User: The target is a bacterial single-stranded DNA-binding protein, which coats exposed DNA strands.

Target sequence: MNNVVLKGRLTKDVELRYTQASEPKAYCMFGLAVNRMKQGECDFINCKAWGKTAEFIGQYFKKGQEILLQGRIEVSTQDTDGVKKTFTNVVAERVEFCGSKGDNQASNTDGSAGFTPTNFDEDDDLPF

The starting design is a helical minibinder: GALLRRFNALYDEFVPIDFDTMALLDEPDRRAHAPRLAAYMRRLAEIDREALALYRRIRNDPDVDAPLLLFRMNGIEGNYAHARQEYAAKMQ

A model of the two together, with the target as the first chain:
């Protein structure tokens, strides 16, 4: 089982694109700022999405907006003589609005998606 | 600065090439695209190398947000590493 759930804010507006393969696929790559338990600290998580998930993110979410994301961890390794670097990325599989969205097709109402922690001033430190 | 703008331009170029590469590798007839895939892999390698060189030059600049720069560099390196693994597995 490979499953991760993240609640965070988009660091930049999502640019929705389509591949140039013979059957075009929607995609986006984005960063999430995820608050740590200690106030004033956050993690920046590299994320990507394909297909309908990417289209949903690009259509409904903007920079600074909070998103609830369920996905999988993608691990890759770069080797040099005896030295390995390990990288992680999150492939989004399901996304939801944070808060009460009666008209949202994402019907998860177990409470974890509805909570939005107070954030610090993000606009000075977000990269994109 | 000019170096940071160049780094960000490399990041912006990397993304569509990486995604096109992954999409082509996932096609049943991927070997029909072998010259295009090889060209993509060369360009991803060039971007990874140049971005890392720029990163090392600017990471300690007090006007650069170092954690956010590292986050972007990790995005390039990690996705290039993934692309190499997939290319090797699928194009043997």
């Amino acid at each position: 089982m490979n499953n991760v759930v993240l609640k965070g804010r988009l660091t930049k507006d999502v640019e929705l694109r389509y591949t140039q393969a013979s059957e075009p696929k929607a995609y986006c790559m984005f960063g999430l700022a995820v608050n740590r338990m200690k106030q004033g600290e956050c993690d920046f998580i590299n994320c990507k999405a394909w297909g309908k998930t990417a289209e949903f993110i690009g259509q409904y979410f903007k920079k600074g907006q909070e998103i609830l994301l369920q996905g999988r961890i993608e691990v890759s390794t770069q080797d040099t003589d005896g030295v390995k670097k390990t990288f992680t990325n999150v492939v989004a599989e399901r996304v939801e609005f944070c808060g009460s969205k009666g008209d949202n097709q994402a019907s998860n109402t177990d409470g974890s998606a509805g909570f939005t922690p107070t954030n610090f001033d993000e606009d000075d430190d977000l990269p994109f | 600065g000019a170096l940071l703008r160049r780094f960000n331009a490399l990041y912006d170029e990397f993304v569509p090439i990486d995604f096109d590469t992954m999409a082509l590798l996932d096609e049943p007839d991927r070997r029909a695209h072998a010259p295009r895939l090889a060209a993509y892999m060369r360009r991803l390698a060039e971007i990874d190398r140049e971005a890392l060189a720029l990163y090392r030059r600017i990471r300690n600049d007090p006007d650069v947000d170092a954690p956010l720069l590292l986050f972007r560099m990790n995005g390039i390196e990690g996705n290039y590493a993934h692309a190499r693994q997939e290319y090797a597995a699928k194009m043997q």

Where does it sit?

Expert: On the target's strands and nearby loops. Binder helix 1 covers target Y27, M29, K48 and W50, while helix 3 runs past target F44, N46, E74 and F87. Every structure here, and every gain, loss or tie, is a computational estimate rather than a measurement.

User: Suppose the binder carries E77Y/H82R. Does it bind more poorly?

Expert: Yes, much more poorly, by prediction. Both positions are in helix 3. Y77 packs against target Q78, K85 and F87 and hydrogen-bonds to T80, but gives up glutamate's salt bridge with K85. R82 replaces histidine's hydrogen bond to target E74 with a salt bridge. Binder F71 also loses its backbone hydrogen bond to target N46. The larger side chains may shift the helix. The starting design remains the incumbent, the best so far.

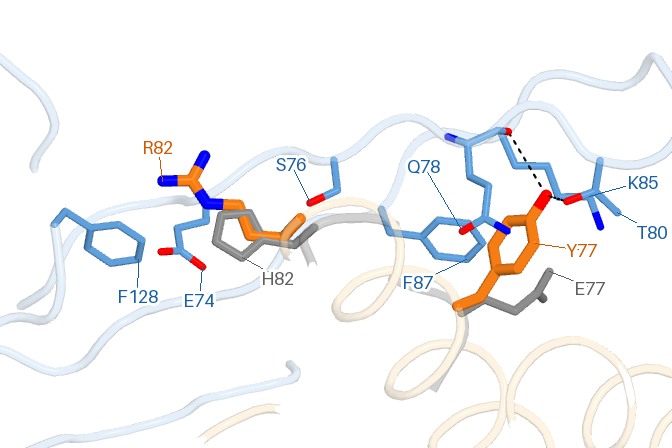
E77Y/H82R near target E74, K85 and F87, with old side chains gray, new ones orange and target residues blue. Throughout, dashed lines are the polar contacts of just the one model drawn; the text counts only contacts that most of the models share.

User: Would the F19M/R84E variant outcompete the incumbent?

Expert: No, it is predicted to lose badly. In helix 1, M19 touches the same target residues as phenylalanine: Y27, M29, K48 and W50. Position 84 only grazes the target either way. A flexible chain may fill this partly aromatic patch less well than a ring, though the charge reversal could also matter.

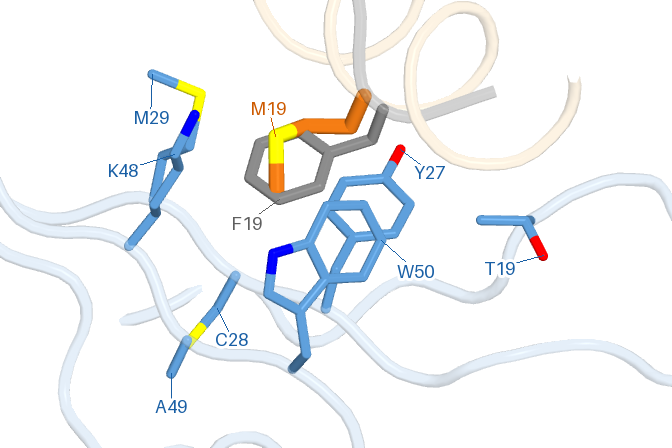
F19M beside target Y27, M29, K48 and W50.

User: Does Y11L/N74Q leave binding intact?

Expert: Yes, predicted binding is essentially untouched. Binder L11 loses tyrosine's packing on target M29, and binder Q74 only brushes target F87, where asparagine packs. Neither contact seems essential. The incumbent stays.

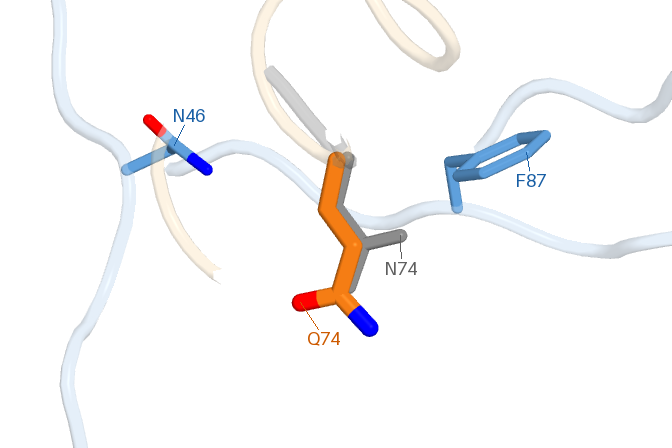
N74Q beside target N46 and F87.

User: Does binding get worse or better with R72D/E77M?

Expert: Better, according to the prediction. In helix 3, R72 puts a positive charge near target K12; aspartate forms a salt bridge there instead, giving up packing on target F128. M77 loses the salt bridge to target K85 but keeps a nonpolar chain on F87. Elsewhere, binder D12 pairs with target R17 and binder D48 hydrogen-bonds to target Q78, while binder F71 loses its backbone bond. Relieving the repulsion is a plausible cause, though neither mutation appears alone. This variant becomes the incumbent.

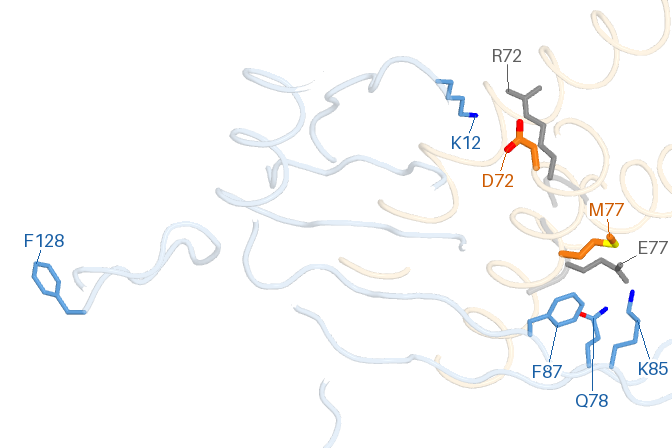
R72D/E77M near target K12, K85 and F87.

User: Suppose R31Y/F71L is added. Is the binder poorer?

Expert: No, it is predicted to be better. Position 31, in helix 2, has no stable target contact before or after. L71 drops phenylalanine's contact with target G31, keeps F44, I45 and N46, and restores the backbone hydrogen bond to N46. Binder P67 gains packing on target F44 and binder Y11 on target M29, though the salt bridge to R17 goes. Leucine may let helix 3 settle more snugly, but Y31 could contribute indirectly. Both carry forward in the new incumbent.

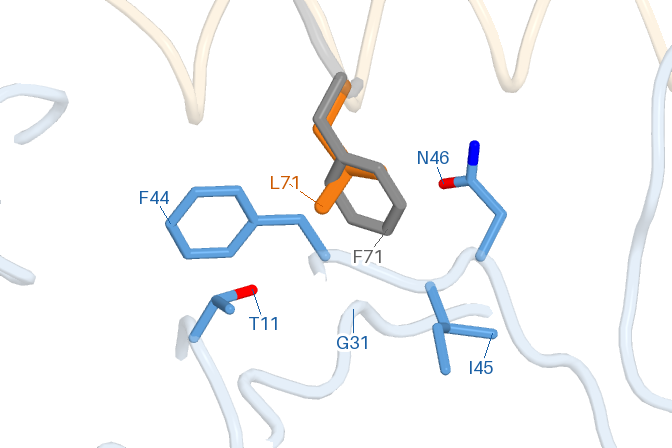
F71L near target F44, I45 and N46, with the old binder laid onto the new pose.

User: Would F19L/N79L outcompete that incumbent?

Expert: No, it is expected to lose heavily, and no reliable pose emerges. Binder F19 gives up its ring beside target Y27 and W50. Binder N79, in helix 3, hydrogen-bonds to target K48 and N89, which a leucine side chain cannot do. Either loss could be responsible.

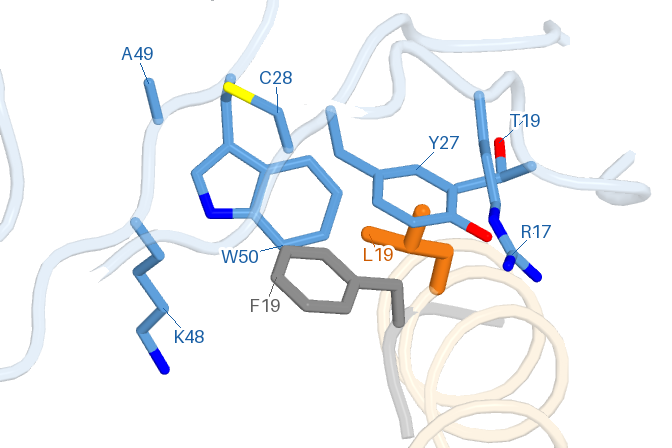
F19L near target Y27, K48 and W50, with the variant laid onto the earlier design's pose.

User: Does P67E/L71Q leave binding intact?

Expert: No, it impairs predicted binding. E67 loses proline's packing on target F44. Q71 keeps F44 and the backbone bond to N46, but no longer packs on I45 or N46. This patch seems to prefer nonpolar partners.

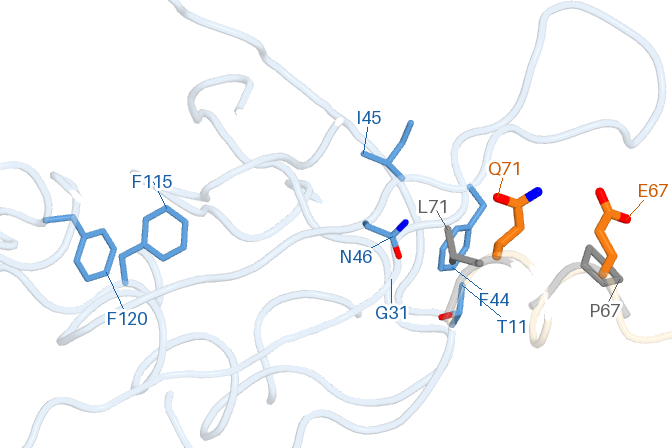
P67E/L71Q near target F44, I45 and N46.

User: Is binding worse or better with L3M/L54R?

Expert: Far worse in the prediction, with no trustworthy pose. Neither leucine has a lasting target contact, so contacts don't explain it. A charge at position 54, in helix 2, might disturb the binder's own packing.

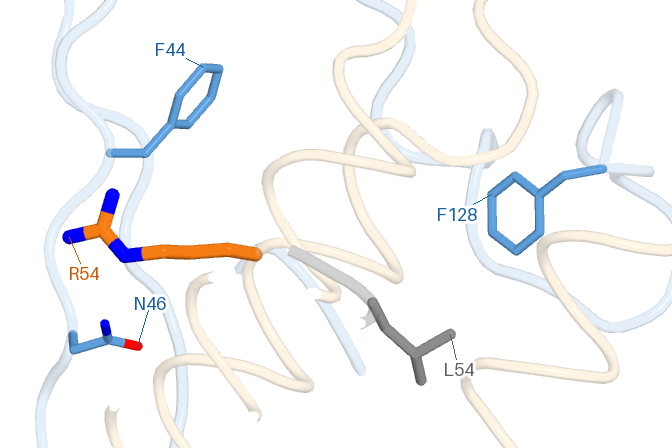
L54R with target F44, N46 and F128, the variant laid onto the earlier design's pose.

User: Suppose it carries L4F/D63E. Is it a poorer binder?

Expert: Yes, predicted to be far poorer, with its placement uncertain. Binder L4 in helix 1 and D63 in a loop make no consistent target contact, so the interface offers no explanation.

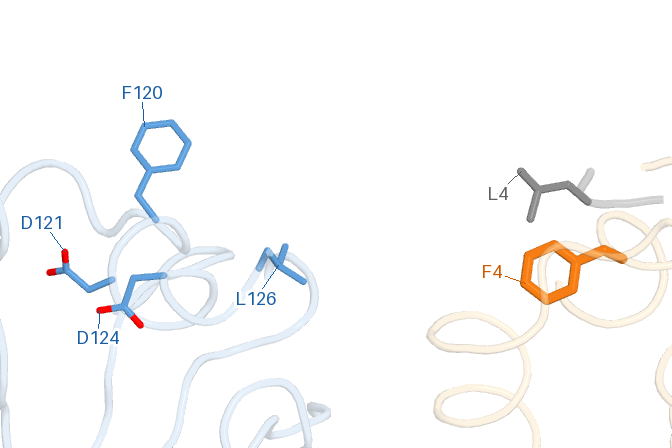
L4F with target F120, D121, D124 and L126.

User: Would D65S/H82M outcompete the incumbent?

Expert: No, it is predicted to fall far behind, without a dependable pose. Binder D65 is a loop residue with no stable target contact, whereas H82 packs against and hydrogen-bonds to target E74. Methionine cannot supply that bond. Since the earlier arginine variant also fares badly, histidine's shape may matter along with its polarity, though both come with another mutation.

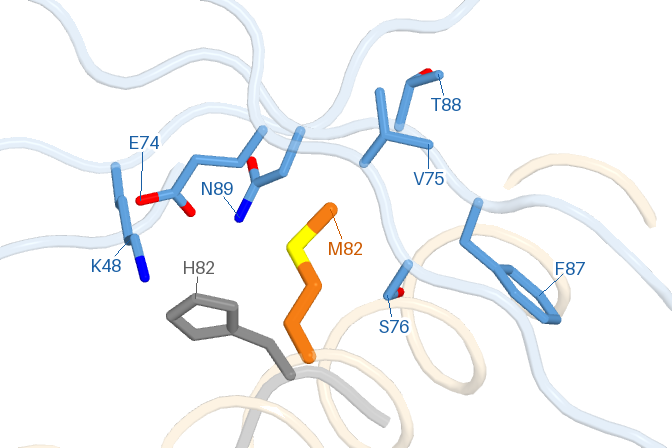
H82M near target E74, S76 and N89.

User: Does F19Y/I58V leave binding intact?

Expert: No, modelled binding weakens. Y19 keeps phenylalanine's packing partners, and position 58 in helix 2 stays off the interface. However, binder D26 loses its salt bridge to target K25, and binder R36 its hydrogen bond to the target Q20 backbone. The added hydroxyl might nudge the binder, or the smaller valine loosen its core.

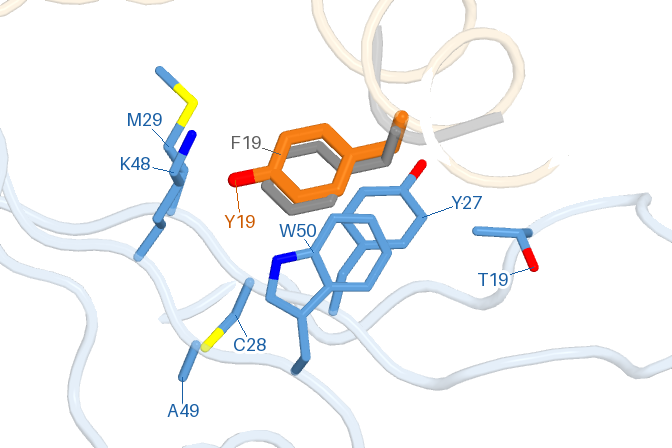
F19Y beside target Y27, M29, K48 and W50.

User: Does A23G/V64R make binding worse or better?

Expert: Worse, as computed. In helix 1, G23 loses alanine's packing on target T19 and only skims W50. Loop position 64 has no lasting contact either way. Binder L24, R36 and N74 also lose their contacts with target A21, Q20 and F87, respectively. Glycine removes a methyl group and tends to destabilize helices, which may loosen this edge.

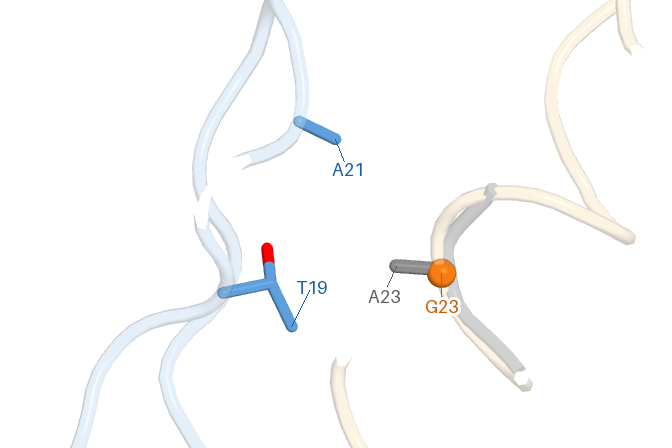
A23G beside target T19 and A21.

User: Suppose L4P/F19N is present. Is the binder poorer?

Expert: Yes, much poorer by prediction, and no convincing pose appears. Binder L4 has no stable target contact, but proline could disrupt helix 1. Small, polar N19 is also an unlikely substitute for a ring against target Y27, M29 and W50.

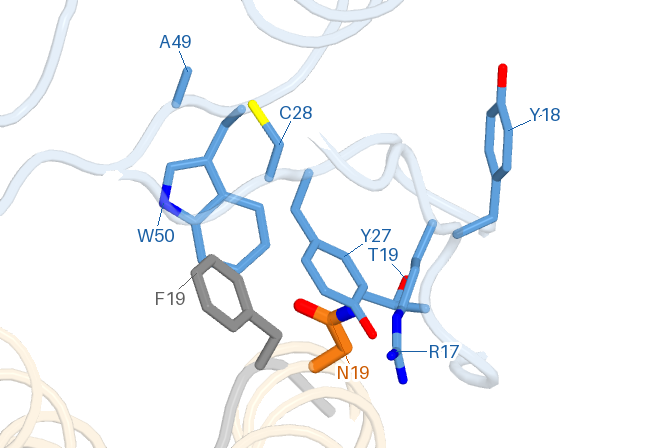
F19N near target Y27 and W50, with the variant laid onto the earlier design's pose.

User: Would L68F/M77Q outcompete the incumbent?

Expert: Plausibly not; they are predicted to be evenly matched. In helix 3, F68 packs on target T11 and F44 as leucine does, and Q77 keeps methionine's contact with target F87. Binder A81 loses its packing on target S76. Both positions appear to allow some variety, but the incumbent stays.

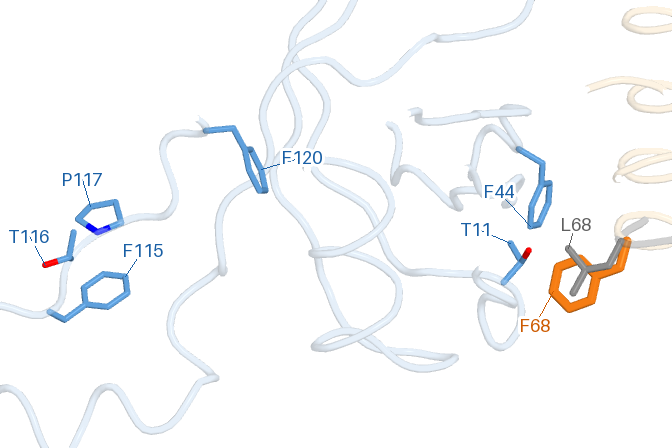
L68F beside target T11 and F44.

User: Does L68E/N79D leave binding intact?

Expert: No, predicted binding is severely impaired, with no reliable pose. Binder E68 would bring a charge to the nonpolar contact with target F44. Binder D79 might attract target K48, but it loses asparagine's hydrogen-bond donor and could repel nearby target E74. The two effects cannot be separated.

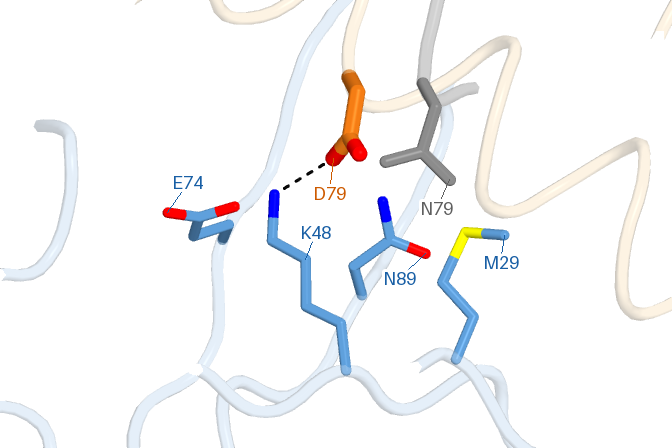
N79D near target M29, K48, E74 and N89.

User: Is binding worse or better with D20L/L68Y?

Expert: Much worse, the prediction suggests, and the pose is unresolved. Binder D20, in helix 1, hydrogen-bonds to the target Q20 backbone, which leucine's side chain cannot do. As phenylalanine seems tolerated at binder position 68, that lost bond is a reasonable suspect, though tyrosine's hydroxyl may also fit poorly by target F44.

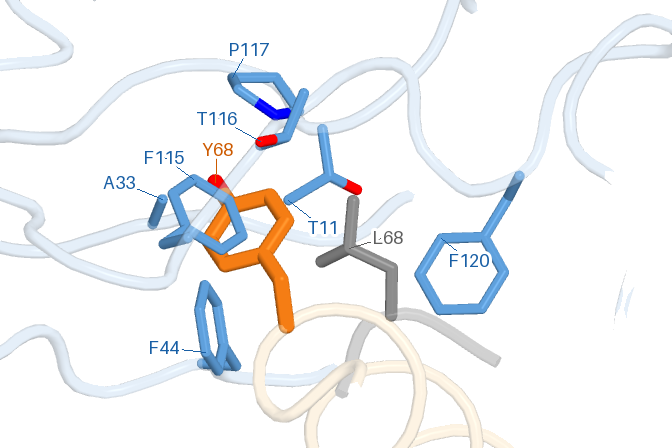
L68Y near target T11 and F44, with the variant laid onto the earlier design's pose.

User: Suppose the mutations are A23M/L69R. Is the binder poorer?

Expert: Yes, it is expected to be far poorer, with no credible pose. Binder A23 rests against target T19, where methionine may be too large. L69 has no stable target contact, but arginine there could unsettle helix 3.

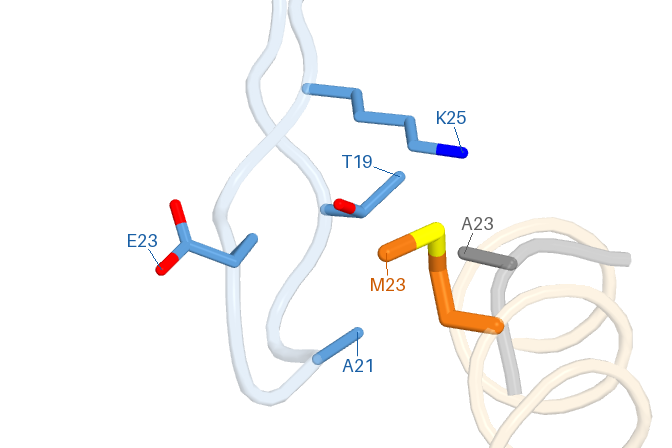
A23M near target T19 and A21, with the variant laid onto the earlier design's pose.

User: Would D20F/G78M outcompete the incumbent?

Expert: No, it is predicted to lose by a wide margin, and cannot be placed with confidence. Binder F20 cannot make aspartate's hydrogen bond to the target Q20 backbone. Binder G78, in helix 3, lightly touches target S76 and F87, so methionine might crowd them.

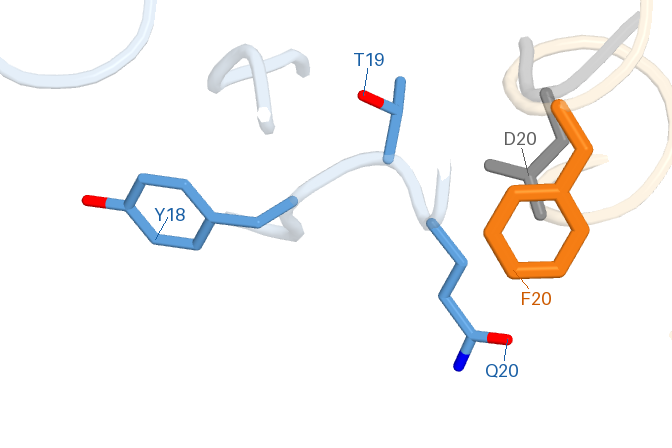
D20F near target Y18, T19 and Q20, with the variant laid onto the earlier design's pose.

User: Which design comes out best?

Expert: The one carrying R31Y/F71L/R72D/E77M. It is predicted to bind far better than the start, with a confidently modelled interface.

Final sequence: GALLRRFNALYDEFVPIDFDTMALLDEPDRYAHAPRLAAYMRRLAEIDREALALYRRIRNDPDVDAPLLLLDMNGIMGNYAHARQEYAAKMQ

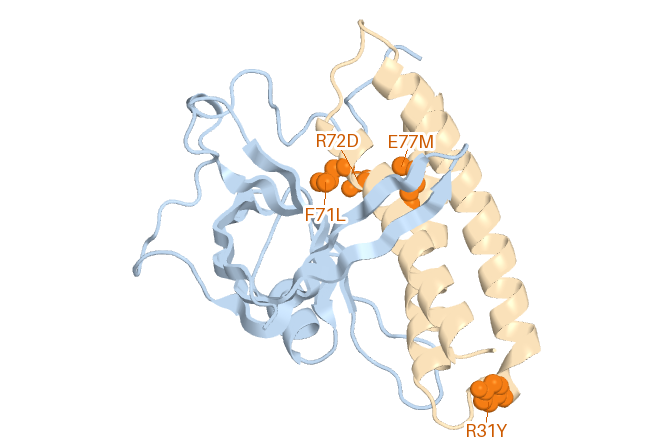
The final complex, with the target pale blue, the binder pale orange and side chains that differ from the start as orange spheres.

User: What does this target want from a binder?

Expert: Since the mutations come in pairs, preferences at single positions are inferences. On helix 1, the predictions favor F19 against target Y27, M29, K48 and W50, a hydrogen-bond acceptor such as D20 facing the target Q20 backbone, and a small A23 against target T19.

On helix 3, they favor nonpolar residues around target F44: P67, leucine or phenylalanine at 68, and L71. They also favor acidic D72 opposite target K12, methionine or glutamine at 77 on target F87, N79 bonding to target K48 and N89, and H82 bonding to target E74. Binder positions 11 and 74 look more forgiving.

The predictions argue against replacing binder F19, N79 or H82, putting charged or polar groups against target F44, facing target K12 with a positive charge, and adding bulk at binder positions 23 or 78. Residues away from the interface also call for care, since variants changing only those can still lose their predicted binding.